Tuning an antibody against endonuclease III

The antibody covered a surface of actinomycete endonuclease III built from short helical stretches and their adjoining loops, where acidic and basic side chains mingled with prolines and a tryptophan.

Target sequence: MAEIVEDRYKGDLRRLAIEAGRDPEKAAKLLREFPGIGPTGVDIFCREAQAIWPWLRPYVDDQVKKGAERLGLTSDTEKLASQVPEKDLARLTAALVRVARDKKLAEHLKAA

Starting antibody variable domains: VH: EVQLVESGGGLVQPGGSLRLSCAASGFTVDDYSMSWVRQAPGKGLEWVSVIDDLGDTDYADSVKGRFTISRHNSKNTLYLQMNSLRAEDTAVYYCARPSAHRGVWGQGTTVTVSS VL: DIVMTQSPSFLSASVGDRVTITCRASQGIYGNRLAWYQQKPGKAPKLLIYAASKLQSGVPSRFSGSGSGTEFTLTISSLQPEDFATYYCQQYLSYYNWTFGQGTKLEIK

Predicted structure:
């Protein structure tokens, strides 16, 4: 998903940020204008993009919250985001999506 | 415990310069966005500047070109270099780490710009 | 920039009164990332409410927040003597860009 948006902007994702005015809602609307990008695609893009765009942070979508709940963590966006350094938030949310998609992984991590 | 302590405030003449420091403990400043916020006597809160974890900065229009935010990784310290000071820069200056519900503010350091 | 406008700028009330302070944003506030602060003279601001409606730990339950989009309110259900202070709303859409309302000074009548 992020690669498709990067290709559209010719490798200069700052053009998307400028059009959005560093506003997450405007960014979501701009992303939805791409063919095949719906609400899930916006979540996938923003979850990754918050690594380089602090104005998206904390981006915690429903899949991330589901993963957090499976590990017995808070699903409150603000409390969850505060558990890691700001720079690591994209990694945390990516990991939690893997937990949301894999119940066996969740059980393994809880046992550890 | 997360803590921020500002220092470096004082009396300075118009046109002068001053550098504020913000010593952090309990976290690494390079891992977060860090901000300066000021409050003139009897006035409200005004955001001044931010530096993010990537080193990108931004400034309020009222201070652009005169103030520079920076940090020193080995000292875990945030700085605000203030040049070409004006009377309207007189304020208590706070450093802050943004957070949704665990935002951290220092106690402030006072800058007075006066003849 | 997102402009935050508070009303009223000044409010005179008695102990036991219910008061409401309004904050309007010039554009929608993503994720209800709006905070309310209390500040007393000579002190740093104290966080009361985050995420528009969530009470910060240690803050009395007489404080509450509500709203979404561009309109937000802080309510104090029964004023106490220690509540006379200046109150600020703040948008924190990202860690990168904050703006504050101009403040509401709450005075004893």
């Amino acid at each position: 998903m992020a690669e498709i948006v990067e290709d559209r902007y010719k490798g200069d994702l700052r053009r998307l940020a400028i059009e959005a005015g560093r506003d997450p809602e405007k960014a979501a609307k701009l992303l939805r204008e791409f063919p095949g990008i719906g609400p899930t695609g916006v979540d996938i893009f923003c979850r990754e993009a918050q690594a380089i765009w602090p104005w998206l942070r904390p981006y915690v979508d429903d899949q991330v919250k589901k993963g957090a709940e499976r590990l017995g963590l808070t699903s409150d966006t603000e409390k969850l985001a505060s558990q890691v350094p700001e720079k690591d938030l994209a990694r945390l949310t990516a990991a939690l999506v893997r937990v949301a998609r894999d119940k066996k992984l969740a059980e393994h991590l809880k046992a550890a | 415990e997360v803590q921020l302590v500002e220092s470096g405030g004082g009396l300075v003449q118009p046109g002068g310069s001053l550098r504020l420091s913000c010593a952090a403990s309990g976290f690494t400043v390079d891992d977060y966005s860090m901000s300066w916020v000021r409050q003139a006597p009897g006035k409200g809160l005004e955001w001044v500047s931010v530096i993010d974890d990537l080193g990108d900065t931004d400034y309020a229009d009222s201070v652009k070109g005169r103030f520079t935010i920076s940090r020193h990784n080995s000292k875990n310290t945030l700085y605000l270099q203030m040049n070409s000071l004006r009377a309207e820069d007189t304020a208590v200056y706070y450093c802050a780490r943004p957070s949704a519900h665990r935002g951290v503010w220092g106690q402030g350091t006072t800058v007075t710009v006066s003849s | 920039d997102i402009v935050m406008t508070q009303s009223p700028s000044f409010l005179s009330a008695s102990v036991g009164d219910r008061v409401t302070i309004t904050c309007r944003a010039s554009q929608g506030i993503y994720g209800n990332r709006l905070a309310w602060y209390q500040q007393k003279p000579g002190k740093a601001p104290k966080l009361l409410i985050y995420a528009a409606s969530k009470l910060q730990s240690g803050v009395p339950s007489r404080f509450s927040g509500s709203g979404s989009g561009t309109e937000f309110t802080l309510t104090i259900s029964s004023l106490q003597p220690e509540d006379f202070a200046t109150y600020y709303c703040q948008q924190y859409l990202s860690y990168y860009n904050w703006t504050f309302g101009q403040g509401t000074k709450l005075e004893i009548k």

Residues marked HC or LC belong to the antibody's heavy or light chain, and the others to the target. Numbering runs sequentially along each chain, without a standard antibody scheme. Every structure and every rise or fall in affinity described here was computed, not measured. Each design added mutations to the current lead, initially the starting antibody, and was compared with it.

1. Changing LC Leu93 to Val and LC Ser94 to Ile, both in CDR-L3, decreased predicted affinity. The serine had packed against target Trp55, whereas isoleucine only grazed Arg22, and position 93 traded a glancing contact with Trp55 for one with Pro24. LC Tyr95 picked up Trp55 but left Pro58, so the branched side chains may have unsettled the loop.

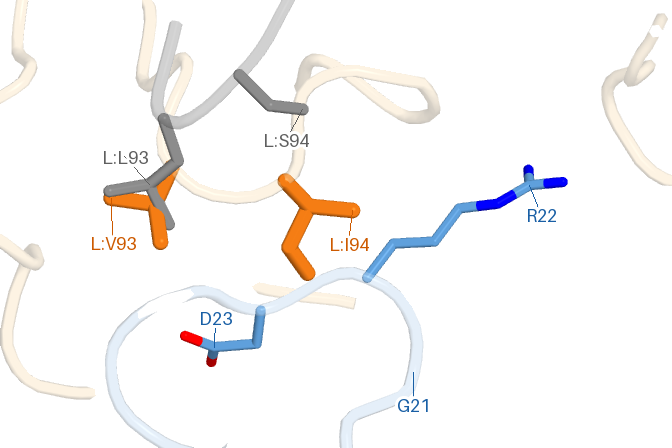
LC Ser94 to Ile and Leu93 to Val near target Gly21, Arg22 and Asp23, with the old binder laid onto the new pose (old side chains gray, new orange, target blue). Throughout, dashed lines are the polar contacts of just the one model drawn; the description keeps to bonds found in a majority of the models.

2. Predicted affinity decreased with HC Asp31 to Tyr, LC Lys54 to Arg and LC Ser94 to Arg. In CDR-H1, tyrosine kept the backbone hydrogen bonds to target Glu86 and Lys87 but could not replace the aspartate's salt bridge to Lys87. In CDR-L2, the bridge to Asp76 also disappeared. LC Arg94 left Trp55 to pair with Asp23, apparently too little compensation.

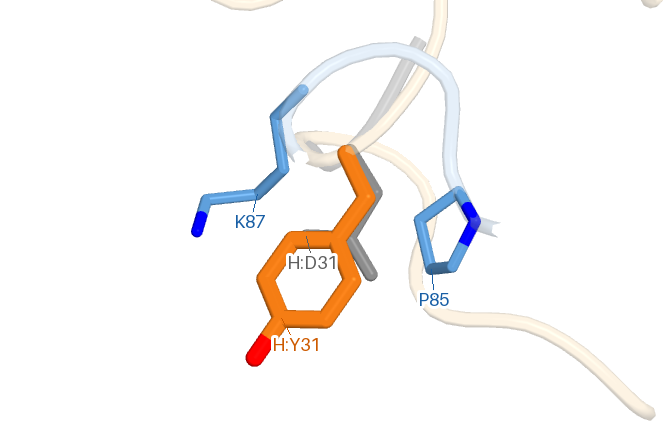
HC Asp31 to Tyr beside target Pro85 and Lys87.

3. LC Tyr30 to Trp and LC Arg33 to Ile, in CDR-L1, brought a large decrease in predicted affinity. The tyrosine had rested on target Glu25, while the arginine had lain against Pro58 and hydrogen-bonded to its backbone. Isoleucine's side chain cannot donate such a bond, but the complex could not be modelled reliably, leaving the cause uncertain.

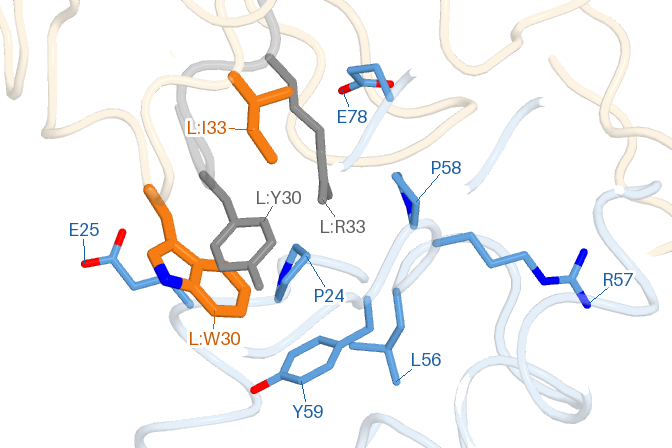
LC Tyr30 to Trp and Arg33 to Ile, with target Pro24, Glu25, Pro58 and neighbors.

4. With HC Ser99 to Gln, HC His101 to Glu and LC Ser94 to Asn, predicted affinity increased. In CDR-H3, glutamate retained the histidine's packing on target Glu78 and Lys79 and added a hydrogen bond to Ser82, while glutamine just reached Ser82 and Val84. The asparagine stayed against Trp55 and also bonded to the backbone of Arg22. Adding polar contacts while preserving this packing plausibly helped, and the design became the current lead.

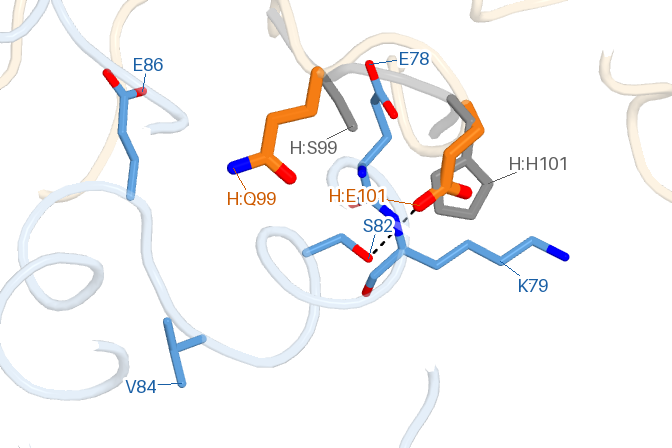
HC His101 to Glu and Ser99 to Gln near target Glu78, Lys79, Ser82, Val84 and Glu86.

5. Combining HC Tyr32 to Asn with HC Asp52 to Leu sharply decreased predicted affinity. The CDR-H1 tyrosine had covered target Pro85 and Glu86, which the smaller asparagine hardly reached. In CDR-H2, leucine met Pro54 as aspartate had, though HC Leu54 lost its contact there. Aromatic rings pack well against proline, so removing this one was a likely cost.

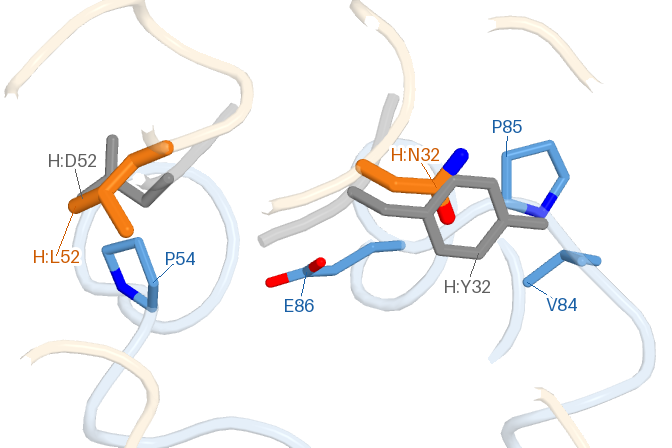
HC Tyr32 to Asn and Asp52 to Leu near target Pro54, Val84, Pro85 and Glu86.

6. A decrease in predicted affinity followed HC Ser33 to Gly and HC Glu101 to Arg. Glycine kept the backbone hydrogen bond to target Glu86 but had no hydroxyl for the side-chain bond. Arginine still packed on Glu78 and Lys79 but lost the bond to Ser82. A new bond from LC Tyr95 to Glu86 apparently did not make up for these losses.

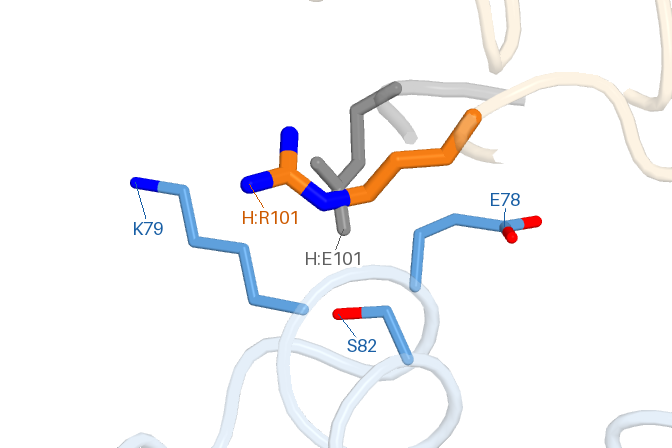
HC Glu101 to Arg beside target Glu78, Lys79 and Ser82.

7. HC Asp53 to Arg, LC Asn94 to Gly and LC Tyr96 to Leu together decreased predicted affinity steeply. The CDR-H2 aspartate had formed a salt bridge with target Arg57, and the CDR-L3 residues had packed on the Pro54 and Trp55 patch. No dependable binding pose emerged, although placing a positive charge near Arg57 and Lys87 while trimming that packing would be expected to hurt.

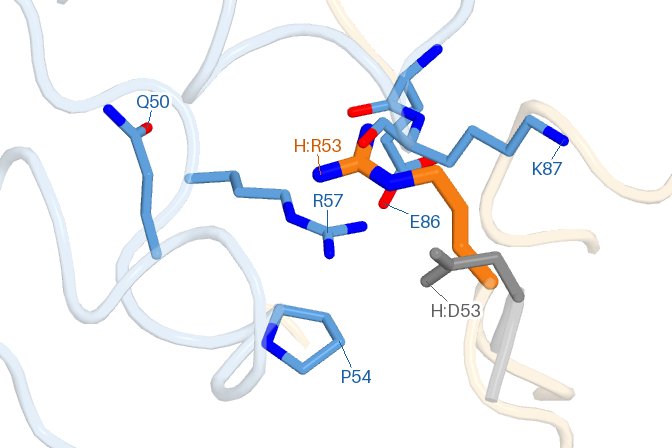
HC Asp53 to Arg, laid onto the earlier design's pose, near target Pro54, Arg57, Glu86 and Lys87.

8. Predicted affinity increased on changing HC Asp30 to Thr, HC Arg102 to Glu and LC Leu93 to Lys. The leucine had packed on target Pro24, whereas lysine lay against Asp23 and formed a salt bridge with it. HC position 30 had no steady contact either way, and HC position 102 gave up its packing on Ser82. The new charge pair was the clearest explanation, though the backbone of HC Thr57 also gained a bond to Arg22. All three mutations passed into the current lead.

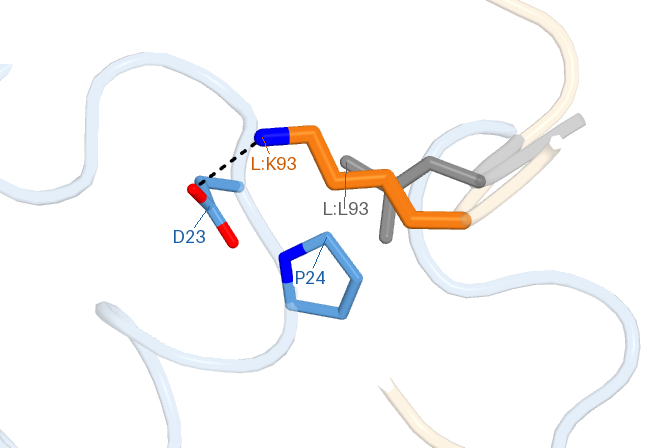
LC Leu93 to Lys beside target Asp23 and Pro24.

9. Shortening HC Leu54 to Gly, HC Gln99 to Ser and HC Glu101 to Asp decreased predicted affinity. The leucine had supplied hydrophobic contact with target Ile52 and Pro54, and glycine supplied none. Serine remained marginal to the interface, while aspartate packed on Glu78 and Lys79, which the lead's glutamate had by then left. The missing leucine and lost hydrogen bonds to Arg22 probably outweighed that gain.

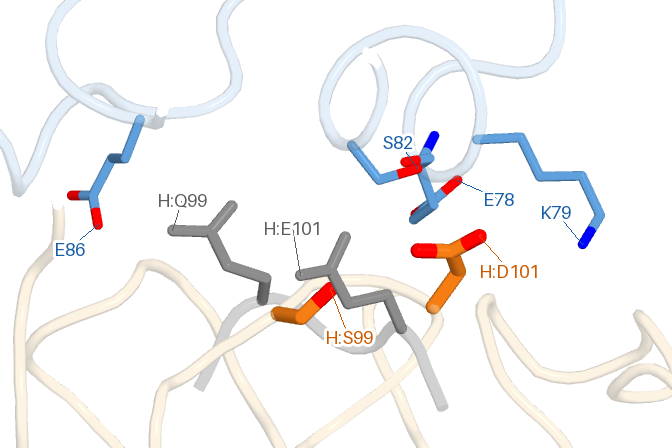
HC Glu101 to Asp and Gln99 to Ser near target Glu78, Lys79, Ser82 and Glu86.

10. HC Gln99 to Ile with LC Lys93 to Leu produced a large decrease in predicted affinity. Leucine returned to target Pro24, giving up the salt bridge to Asp23, and HC Thr57 lost its bond to Arg22. HC position 99 made only fringe contacts before and after. This supported a role for the lysine's charge, without ruling out a cost from the isoleucine.

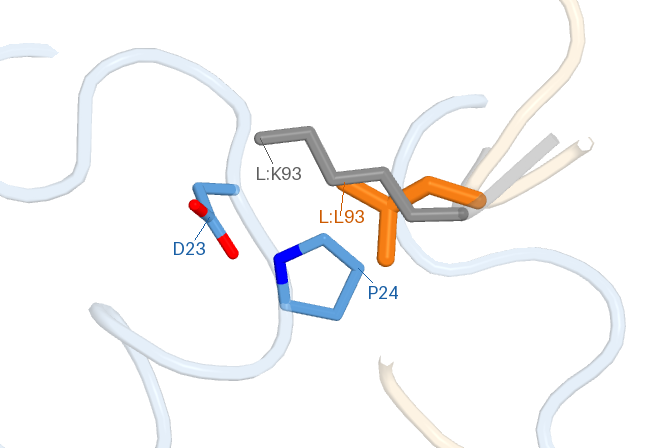
LC Lys93 to Leu beside target Asp23 and Pro24.

11. Predicted affinity decreased substantially with HC Tyr32 to Lys and LC Tyr95 to Phe. Lysine bonded to the backbone of target Ser82 instead of covering Pro85 and Glu86, and neighboring HC Asp31 lost its packing and backbone bond with Lys87. Phenylalanine kept the tyrosine's contacts with Arg57, Pro58 and Glu86 and added Pro54, so suspicion fell mainly on the loss of the CDR-H1 ring.

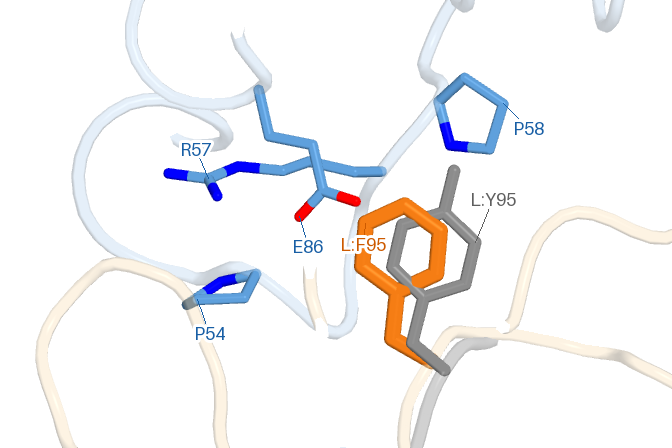
LC Tyr95 to Phe among target Pro54, Arg57, Pro58 and Glu86.

12. Pairing LC Tyr50 to Leu with LC Tyr95 to Phe decreased predicted affinity. The framework tyrosine at 50 had packed on target Asp76 and Glu78 and hydrogen-bonded to Asp76, while leucine kept only the Glu78 contact. Phenylalanine shifted from Pro58 to Pro54, and LC Tyr92 lost its bond to Glu78. The acidic patch seemed to suit hydrogen-bond donors better than plain hydrocarbon.

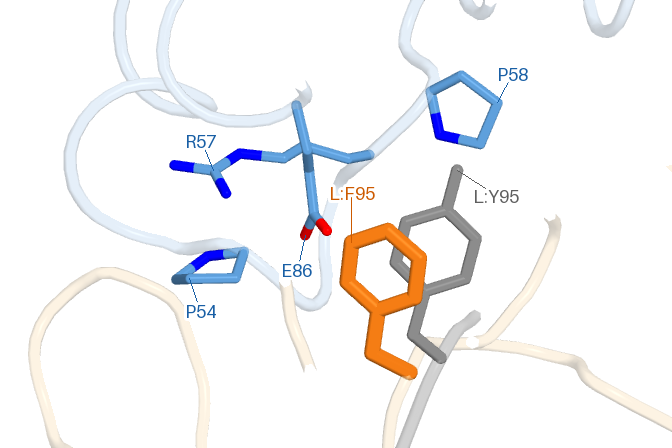
LC Tyr95 to Phe beside target Pro54, Arg57, Pro58 and Glu86.

13. HC Asp53 to Leu, LC Arg33 to Glu and LC Tyr95 to Pro caused a severe decrease in predicted affinity. The original residues had all converged on target Arg57 and Pro58, contributing a salt bridge, a hydrogen bond and aromatic packing, respectively. The replacements were ill suited to those roles, but without a trustworthy pose their individual effects remained unknown.

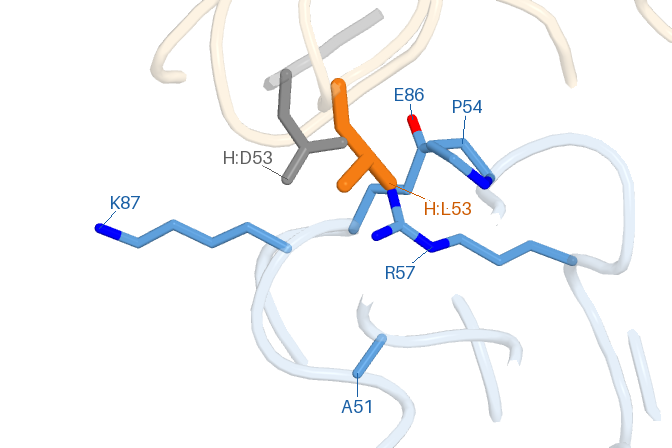
HC Asp53 to Leu, laid onto the earlier design's pose, near target Pro54, Arg57, Glu86 and Lys87.

14. Changing HC Asp56 to Asn and LC Gly31 to Met increased predicted affinity. The CDR-H2 residue went from brushing target Arg22 to brushing Pro54, the CDR-L1 position made no steady contact in either form, and LC Asn94 lost its bond to Arg22. These contacts did not explain the gain. The design became the current lead, in which LC Lys93 paired with both Asp23 and Glu25.

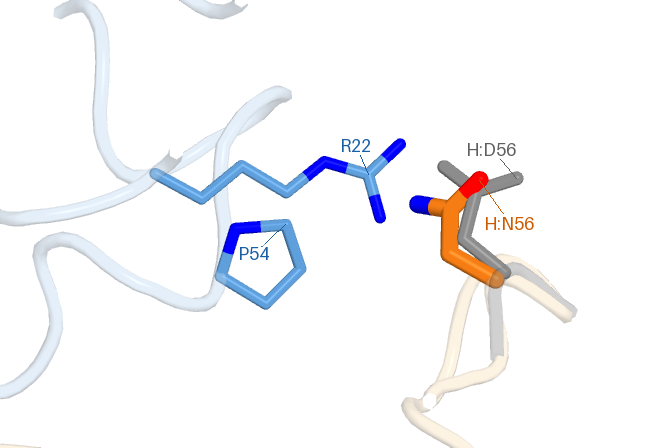
HC Asp56 to Asn near target Arg22 and Pro54.

15. A large decrease in predicted affinity came with HC Asp52 to Tyr, LC Tyr30 to Arg and LC Lys93 to Thr. Threonine lost the lysine's salt bridges to target Asp23 and Glu25. LC Arg30 took over the Asp23 pairing but lacked the tyrosine's packing on Pro24. HC Tyr52 still met Pro54, while HC Leu54 lost it. Supplying the positive charge from another loop was evidently not enough in this combination.

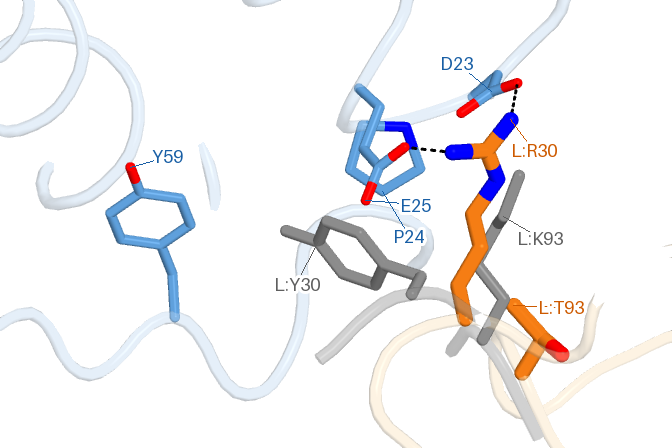
LC Tyr30 to Arg and Lys93 to Thr near target Asp23, Pro24, Glu25 and Tyr59.

16. HC Asp31 to Glu, LC Tyr50 to Val and LC Lys93 to Leu decreased predicted affinity. Glutamate kept the charge and backbone bonds yet lost the salt bridge to target Lys87, suggesting that side-chain length mattered. Valine no longer reached Glu78, and leucine packed on Asp23 and Pro24 but could not pair with the acids there.

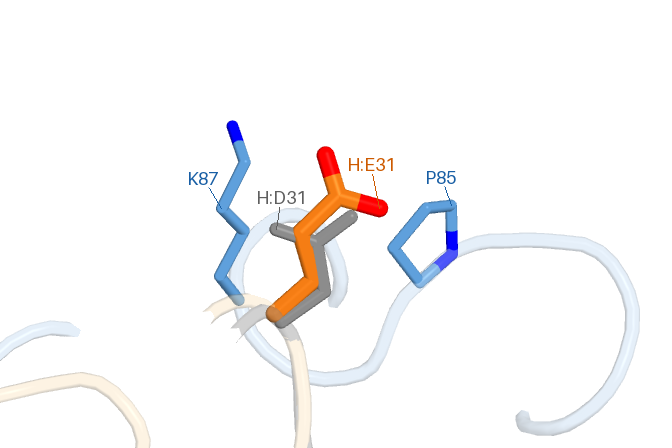
HC Asp31 to Glu beside target Pro85 and Lys87.

17. Predicted affinity decreased steeply with HC Asp53 to Ser, LC Tyr95 to Phe and LC Tyr96 to Trp. Serine reduced the salt bridge with target Arg57 to a hydrogen bond. Phenylalanine kept its packing and added Leu89, but tryptophan held Pro54 while losing Trp55. CDR-H1 also lost contacts with Glu86 and Lys87, so the damage appeared to spread beyond the mutated sites.

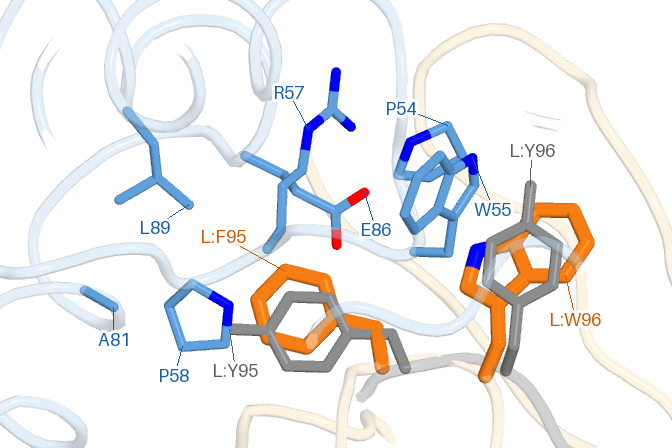
LC Tyr95 to Phe and Tyr96 to Trp among target Pro54, Trp55, Arg57, Pro58, Glu86 and neighbors.

18. With HC Asp31 to Thr, HC Asp53 to Ser and LC Tyr50 to Arg, predicted affinity decreased. The neutral replacements gave up the salt bridges to target Lys87 and Arg57, although serine still hydrogen-bonded to the latter. Arginine added bridges to Asp76 and Glu78 where tyrosine had only packed on Glu78, but it sat near the like charge of Lys79. Its gains seemingly could not offset losing both aspartates.

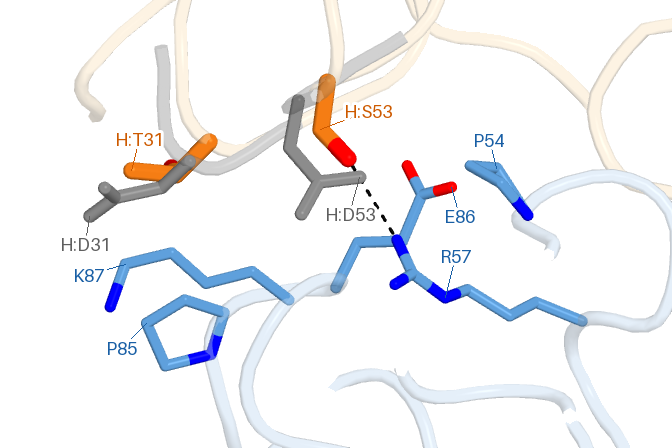
HC Asp31 to Thr and Asp53 to Ser near target Pro54, Arg57, Pro85, Glu86 and Lys87.

Design 14 was the best overall, with a confidently modelled interface and a large increase in predicted affinity over the start. It carried HC Thr30, Asn56, Gln99, Glu101 and Glu102, together with LC Met31, Lys93 and Asn94.

Final sequence: VH: EVQLVESGGGLVQPGGSLRLSCAASGFTVTDYSMSWVRQAPGKGLEWVSVIDDLGNTDYADSVKGRFTISRHNSKNTLYLQMNSLRAEDTAVYYCARPQAEEGVWGQGTTVTVSS VL: DIVMTQSPSFLSASVGDRVTITCRASQGIYMNRLAWYQQKPGKAPKLLIYAASKLQSGVPSRFSGSGSGTEFTLTISSLQPEDFATYYCQQYKNYYNWTFGQGTKLEIK

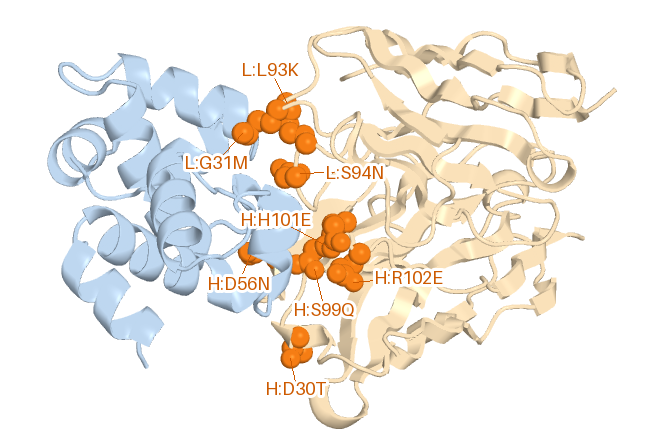
The whole final complex, with the target pale blue, the binder pale orange and side chains that differ from the start as orange spheres.

Because mutations always came in groups, preferences at single positions remained inferences. The predictions favored well-placed complementary charges: aspartates at HC 31 and HC 53 for target Lys87 and Arg57, and lysines at LC 93 for Asp23 and Glu25 and at LC 54 for Asp76. Around the target's prolines they favored tyrosines at HC 32, LC 30, LC 95 and LC 96, with HC Leu54 on Ile52 and Pro54. Polar contacts completed the interface: HC Ser33 with Glu86, LC Arg33 with the Pro58 backbone and LC Asn94 with Trp55, while LC Tyr50 and HC Glu101 lay against Glu78.

The predictions argued against designs that neutralized or reversed those charges, removed the rings or shrank HC Leu54. Even conservative swaps, such as Asp to Glu or Lys to Arg, lost modelled salt bridges, so the favored side chains matched this surface in reach as well as charge.